Researcher: The target is a universal stress protein from Hyphomicrobiales, possibly just one domain of it, and the binder is a nanobody. Both chains are numbered sequentially.

Target: MAGGKRLLCCVNGSAHAVRAVELACRLGPALGLGLTFLVVNHLRSASGFPPIRALQPEEAKEILDTAVRYARTHGIHDVGAEALEAADVAACVLDYARTRDIEHIVVGTGNPPFIGRLLIGSVSEAIVSGAHCPVTVAR

Starting nanobody: QVQLQESGGGLVQPGGSLRLSCAASGDVSSILLVGWYRQSPGKQRELVATIGAFGYTFHVYSVKGRFTISRENAKNAWYLQMNSLKPEDTGVYYCHADLEDGSDSWGQGTQVTVSS

Backbone model:
């Protein structure tokens, strides 16, 4: 319990988040790490209006519940989930990882399949560039 | 190299059901991820659902509870069961596969039309 560190898996509604979840569930046990699934609901500002969420709160909950259920059916019992809201998604992930002593981050590529397979989306790229720990980009 | 062929599209009334099939041939053991995408007239192609090589599934919120992606390993086939269809589900549905070597493949598409 004490001294155990965690693998953070960032999930969203993209196709490659599926691979991130699958890989996190294989990598975490191999590294002796517990899992945390994180959704950061992007808040977009409009002048003179309240921020707009990219996801409904129920949608974010469903994404996390599905990932947690998957982990548990694969024998991973040390699993947690967190939903956060932020205007800067990458910064939020990086701040969360630093404050919770995350040892490894798993993200998807963040791009739709129409974009080149070797390209990384801006959020995933920012996480890779700013992380204090190893990052696996799942595809 | 993987070739994908969709089938099962058609015309259906609101509230109806269809099952789309995606048959894969070629180097099918290299498939990491299969997804269904749809394209409505005048819109960009959008994700509907995905299933990973190890069985994790994701469905976009607008189809959650109505559509179910699945795989039949013995047939190298993937399915999209579509229930409670709505006019806004109308579009061309495409199967997509991501491969181990970083390449990908698209099917030709199958038309789904939901009209009263």
């Amino acid at each position: 319990m004490a001294g155990g560190k965690r693998l953070l898996c960032c999930v969203n509604g993209s196709a490659h988040a599926v691979r991130a979840v699958e890989l996190a569930c294989r990598l975490g046990p191999a590294l002796g790490l517990g899992l945390t699934f994180l959704v950061v609901n992007h808040l977009r500002s409009a002048s003179g209006f309240p921020p707009i969420r990219a996801l409904q709160p129920e949608e974010a909950k469903e994404i996390l519940d599905t990932a947690v259920r998957y982990a548990r059916t694969h024998g991973i019992h040390d699993v947690g989930a967190e939903a956060l809201e932020a205007a800067d998604v990458a910064a939020c992930v990086l701040d969360y990882a630093r404050t919770r002593d995350i040892e490894h981050i798993v993200v998807g590529t963040g791009n739709p399949p129409f974009i080149g397979r070797l390209l990384i989306g801006s959020v995933s790229e920012a996480i890779v560039s700013g992380a204090h720990c190893p990052v696996t980009v799942a595809r | 190299q993987v070739q994908l062929q969709e089938s099962g599209g058609g015309l259906v009334q609101p509230g109806g059901s269809l099952r789309l099939s995606c048959a894969a041939s070629g180097d099918v053991s290299s498939i990491l991820l299969v997804g269904w995408y749809r394209q409505s007239p005048g819109k960009q192609r959008e994700l509907v659902a995905t299933i990973g090589a190890f069985g994790y599934t994701f469905h976009v919120y607008s189809v959650k509870g109505r559509f179910t992606i699945s795989r039949e390993n013995a047939k190298n086939a993937w399915y999209l069961q579509m229930n409670s269809l709505k006019p806004e589900d109308t579009g061309v549905y495409y199967c997509h596969a991501d491969l181990e070597d970083g390449s990908d493949s698209w099917g030709q598409g199958t038309q789904v039309t939901v009209s009263s």

Where is the site?

Modeller: It spans a helix carrying the target's A15, H16, V18, R19, V21, E22 and R26, a helical stretch from E58 to H74, and loop residues including G13, P113, R117 and R139. All structures and binding changes here are computed, with no measurement to confirm them.

Researcher: Take D98→Q in CDR3. The aspartate hydrogen-bonds to the target's H16 and forms a salt bridge with R117.

Modeller: The predicted effect is strongly negative, and no reliable binding pose emerges. Glutamine can hydrogen-bond but has no charge, so losing the pairing with R117 is a likely cause.

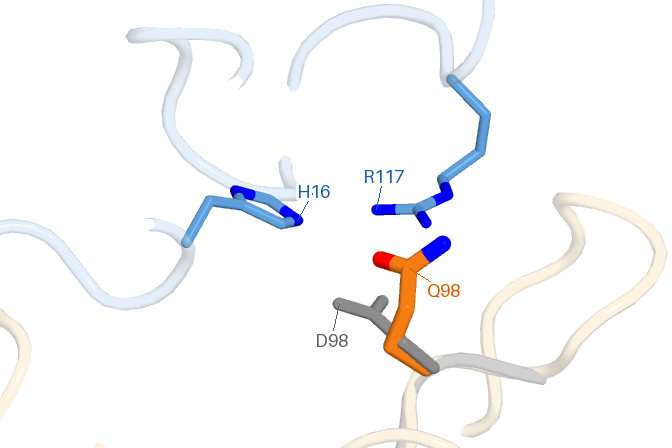
D98→Q overlaid on the earlier pose near H16 and R117, with the old side chain gray, the new one orange and target residues blue. Here and below, any dashes link polar atoms that lie close in one sampled model; the text goes by what most predictions agree on, which may be fewer bonds.

Researcher: What about G52→H in CDR2? The glycine only grazes the target's V18 and E22.

Modeller: Predicted affinity decreases sharply, with no trustworthy placement of the nanobody. There may be no room for a ring so close to the helix.

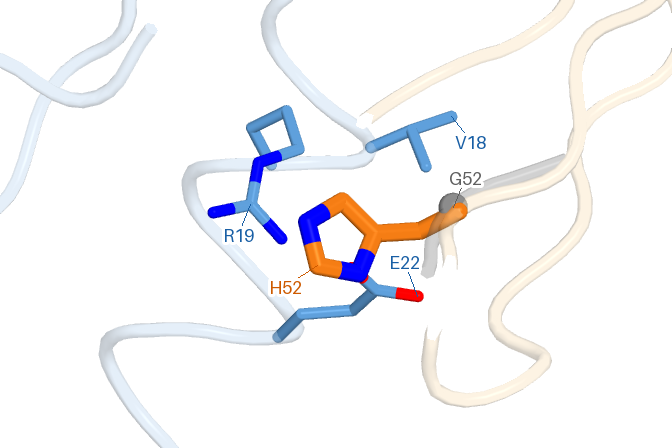
G52→H overlaid on the earlier pose near the target's V18, R19 and E22.

Researcher: Consider Y56→D/L99→F. The tyrosine lies against the target's V18, V21, E22, T66, A67 and Y70, its backbone bonding to E22. The leucine brushes R139.

Modeller: This candidate is predicted to weaken binding greatly, and its pose is uncertain. Aspartate would bring a charge into a largely nonpolar pocket, beside acidic E22, though L99→F could also contribute.

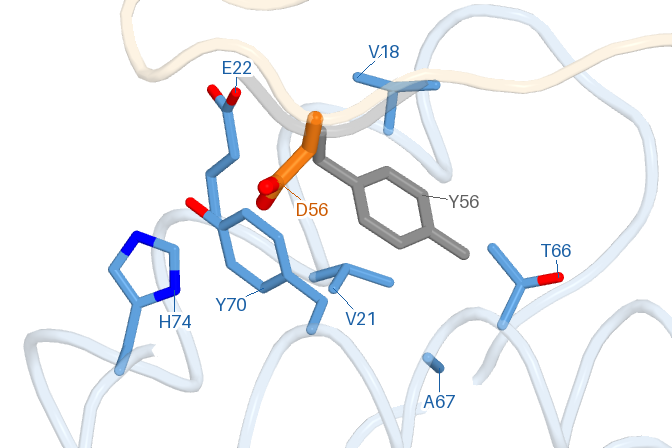
Y56→D overlaid on the earlier pose among the target's V18, V21, E22, T66, A67 and Y70.

Researcher: In CDR1, L32 rests on the target's R19. How does L32→Y fare?

Modeller: It is predicted to be highly deleterious. No convincing complex forms, perhaps because the long, rigid tyrosine fits poorly among the nearby arginines.

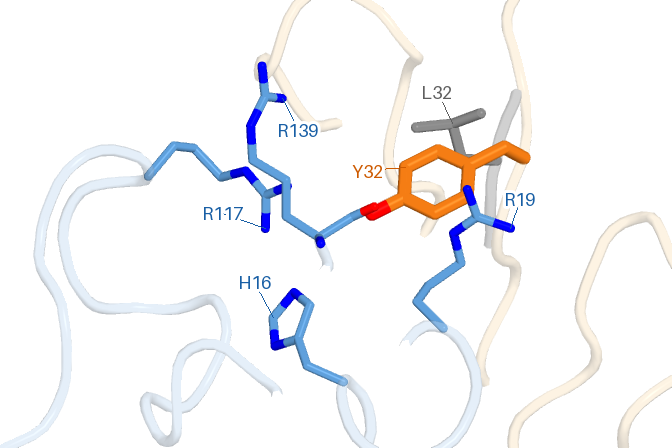
L32→Y overlaid on the earlier pose near the target's H16, R19, R117 and R139.

Researcher: And L33→I? That leucine packs against the target's A15, V18 and R19.

Modeller: Predicted affinity decreases steeply, leaving no dependable pose. Isoleucine is just as large and hydrophobic but branches nearer the backbone, which suggests that shape matters here.

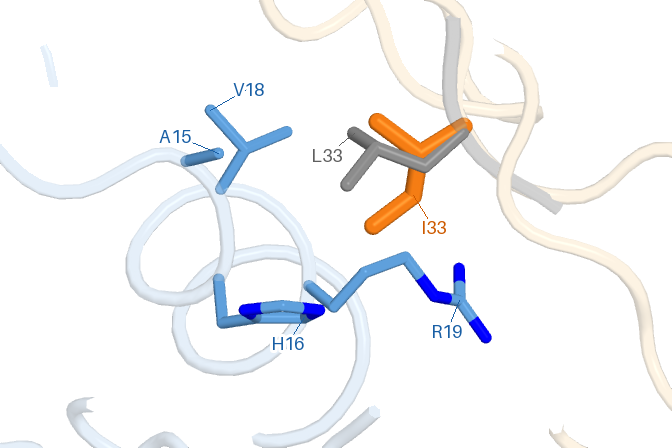
L33→I overlaid on the earlier pose near the target's A15, H16, V18 and R19.

Researcher: Next is F54→E/Y56→F. F54 touches the target's E22 and R26, with backbone hydrogen bonds to E22 and Y70. Y56 occupies the pocket between the helices.

Modeller: The pair is predicted to strengthen binding greatly and becomes the running best. E54 gains a salt bridge to R26, though the backbone bond to Y70 is absent in this model. F56 keeps the tyrosine's contacts. The new charge pair is a plausible reason, but the mutations come together, so neither can take the credit alone.

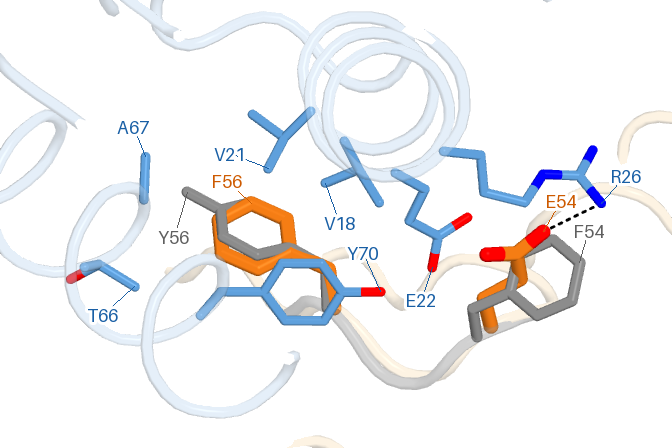
F54→E/Y56→F with the target's V18, V21, E22, R26, T66, A67 and Y70.

Researcher: From there, what does E54→S/F56→N do to that R26 bridge and pocket packing?

Modeller: The predicted effect is very negative, with no credible docking. Serine cannot form the bridge, and asparagine is small and polar for that pocket. Either loss could be responsible.

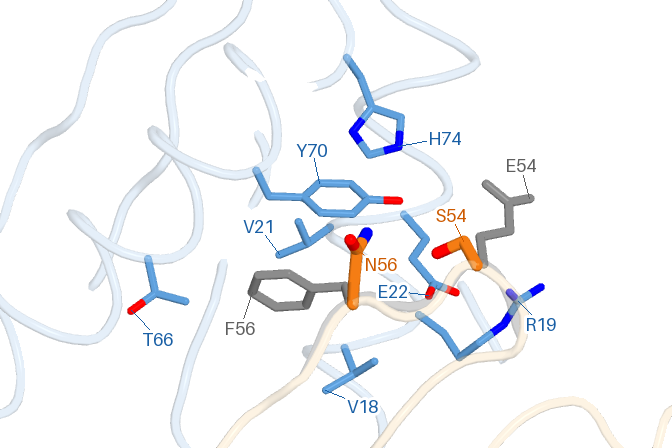
E54→S/F56→N overlaid on the earlier pose near the target's V18, V21, E22, T66 and Y70.

Researcher: In the running best, L32 leans on the target's R139. What about L32→E?

Modeller: It is predicted to be deleterious. The glutamate forms salt bridges with R19 and R117, but the binder's H96 leaves P113 and its E100 loses a backbone hydrogen bond to R139. The new charge pairs seem not to make up for disturbing CDR3.

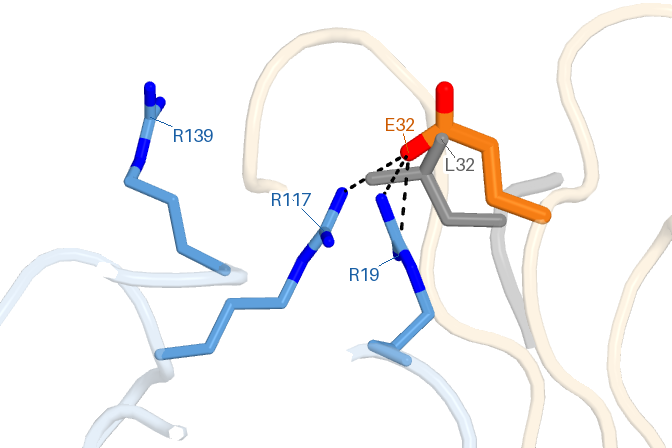
L32→E with the target's R19, R117 and R139.

Researcher: E54→R reverses the charge that pairs with the target's R26. What happens?

Modeller: Predicted affinity decreases. The arginine still contacts E22 and R26 and makes a backbone bond to Y70, but its positive charge probably repels R26. CDR3 also loses the contacts of H96 with P113, D98 with H16 and E100 with R139.

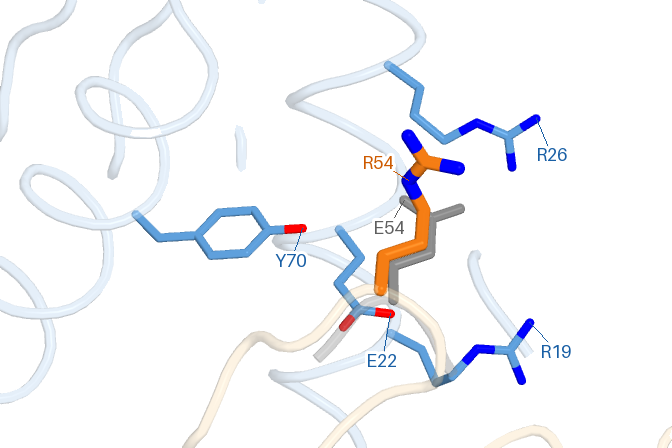
E54→R with the target's R19, E22, R26 and Y70.

Researcher: How about F58→H? The phenylalanine sits against the target's G13 and I63.

Modeller: The predicted effect is positive, making this the running best. Histidine gives up I63 but stays on G13 and hydrogen-bonds to its backbone, while the binder's T50 gains contact with V18. A ring that can also satisfy a polar backbone group seems to suit this loop.

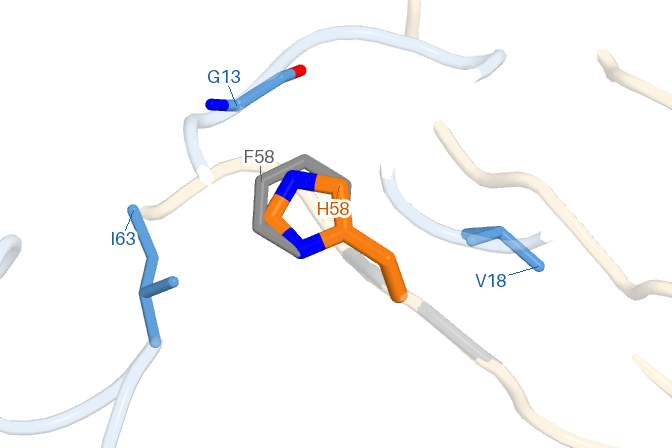
F58→H with the target's G13, V18 and I63.

Researcher: A53 bonds through its backbone to the target's E22. Does A53→S change anything?

Modeller: It is predicted to be neutral, so alanine stays. Serine hydrogen-bonds to R19 in place of the E22 link, apparently an even trade.

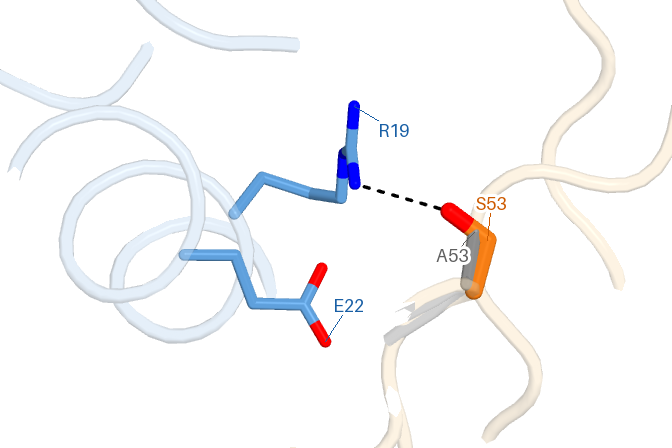
A53→S with the target's R19 and E22.

Researcher: Now F56→Y/L99→H. F56 fills the pocket, and L99 has a backbone hydrogen bond to the target's R139.

Modeller: Predicted affinity is about unchanged, and the running best stands. Tyrosine keeps the packing and adds a hydrogen bond to the backbone of A67, while H99 only skims R139. These changes may cancel, or both may matter little.

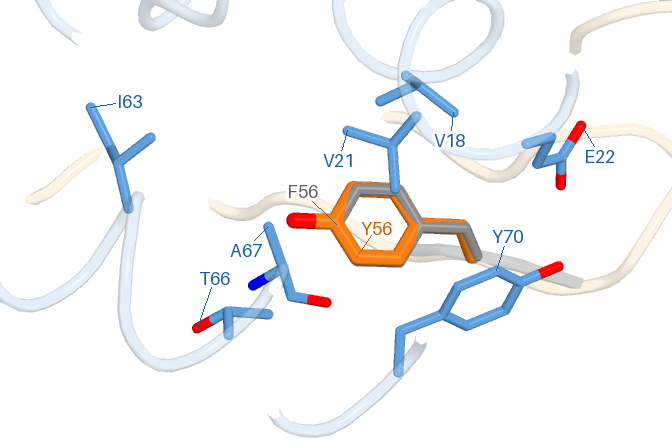
F56→Y with the target's V18, V21, E22, I63, T66, A67 and Y70.

Researcher: L32 now lies on the target's R19. What is the result of L32→F?

Modeller: That mutation is predicted to weaken binding. The ring reaches both R19 and R139, but the binder's E100 loses its backbone bond to R139. Taken with tyrosine and glutamate, this suggests that a compact, uncharged side chain sits best beside CDR3.

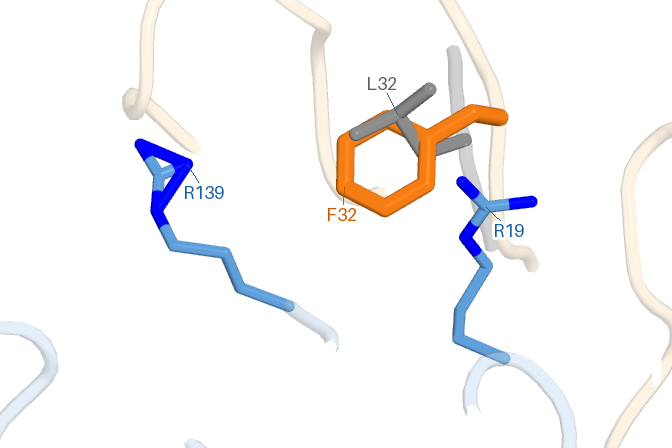
L32→F with the target's R19 and R139.

Researcher: And T50→A/I51→L? T50 contacts the target's A15 and V18, while I51 hardly reaches V18.

Modeller: Together they are predicted to be beneficial and carry forward as the running best. A50 touches only A15, and L51 remains marginal to V18. The contacts do not explain the gain or show which mutation supplies it.

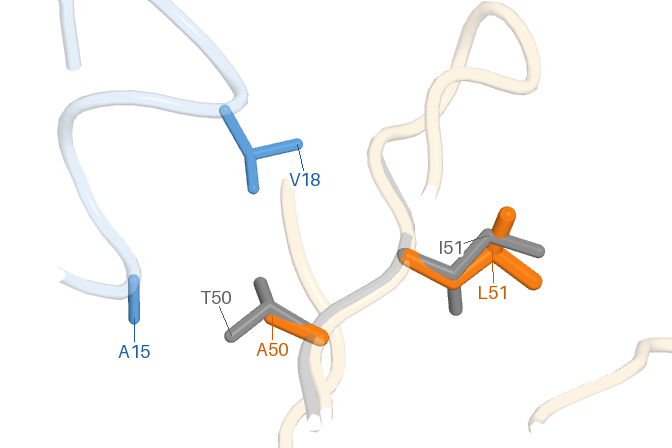
T50→A/I51→L with the target's A15 and V18.

Researcher: Take G52→N/E100→Y. G52 has only glancing contact with the target's V18 and E22, and the backbone of E100 bonds to R139.

Modeller: Predicted affinity decreases markedly, and the complex cannot be placed with confidence. Crowding at position 52 would fit the histidine result, but the tyrosine may share the blame.

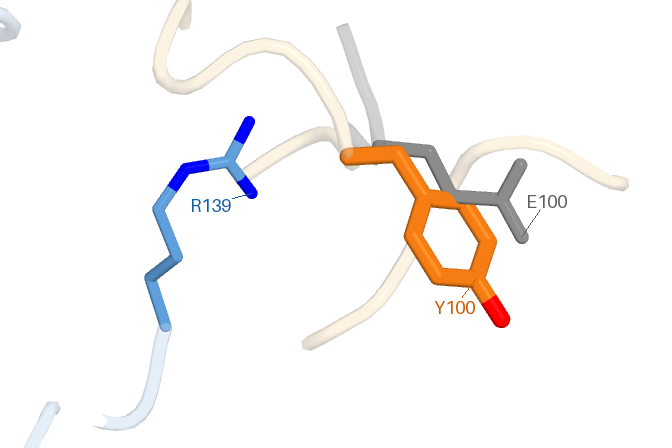
E100→Y overlaid on the earlier pose beside the target's R139.

Researcher: What about E54→S/H58→A? E54 bridges to the target's R26 and has backbone bonds to E22 and Y70. H58 packs against G13 and bonds to its backbone.

Modeller: The predicted effect is strongly negative. Serine keeps E22 but loses R26 and Y70, while alanine leaves G13 and scarcely meets V18. Both losses probably count, though their shares are unknown.

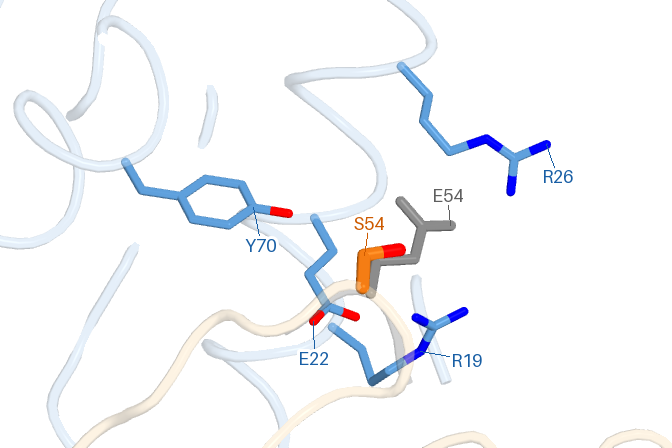
E54→S with the target's R19, E22, R26 and Y70.

Researcher: Which design is best overall?

Modeller: The one carrying T50→A/I51→L/F54→E/Y56→F/F58→H, all in CDR2. Its predicted affinity is far above that of the start, and its interface is modelled with confidence.

Final nanobody: QVQLQESGGGLVQPGGSLRLSCAASGDVSSILLVGWYRQSPGKQRELVAALGAEGFTHHVYSVKGRFTISRENAKNAWYLQMNSLKPEDTGVYYCHADLEDGSDSWGQGTQVTVSS

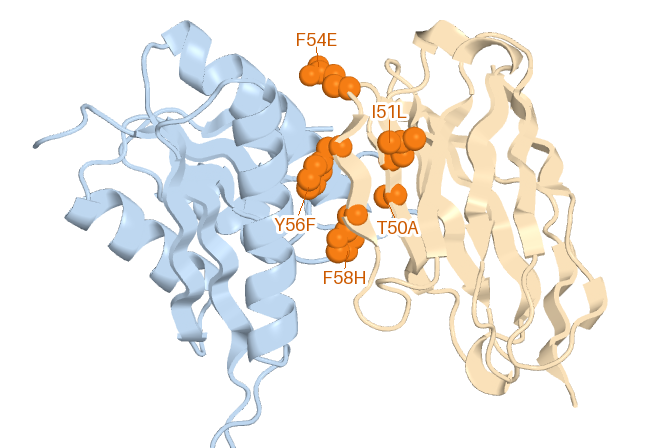
The whole final complex, with the target pale blue, the binder pale orange and side chains that differ from the start as orange spheres.

Researcher: So what does this target want from a binder?

Modeller: The predictions favor an aromatic ring at binder position 56, phenylalanine or tyrosine, in the pocket lined by the target's V18, V21, T66, A67 and Y70. Around it, the backbone of binder residues 53 to 56 bonds to the target's E22. They also favor acidic side chains at 54 and 98, facing R26 and R117, and histidine at 58 for the backbone of G13. Leucines at 32 and 33 suit the surface around R19, glycine fits at 52, and alanine at 50 does well together with leucine at 51.

They disfavor bulk at 52, isoleucine at 33, aromatics or glutamate at 32, arginine at 54 and removing the charge at 98. Small polar residues at 56 also look unfavorable, though they appear only alongside other mutations. An added salt bridge or hydrogen bond is no guarantee of better predicted binding, especially when existing contacts are lost in exchange.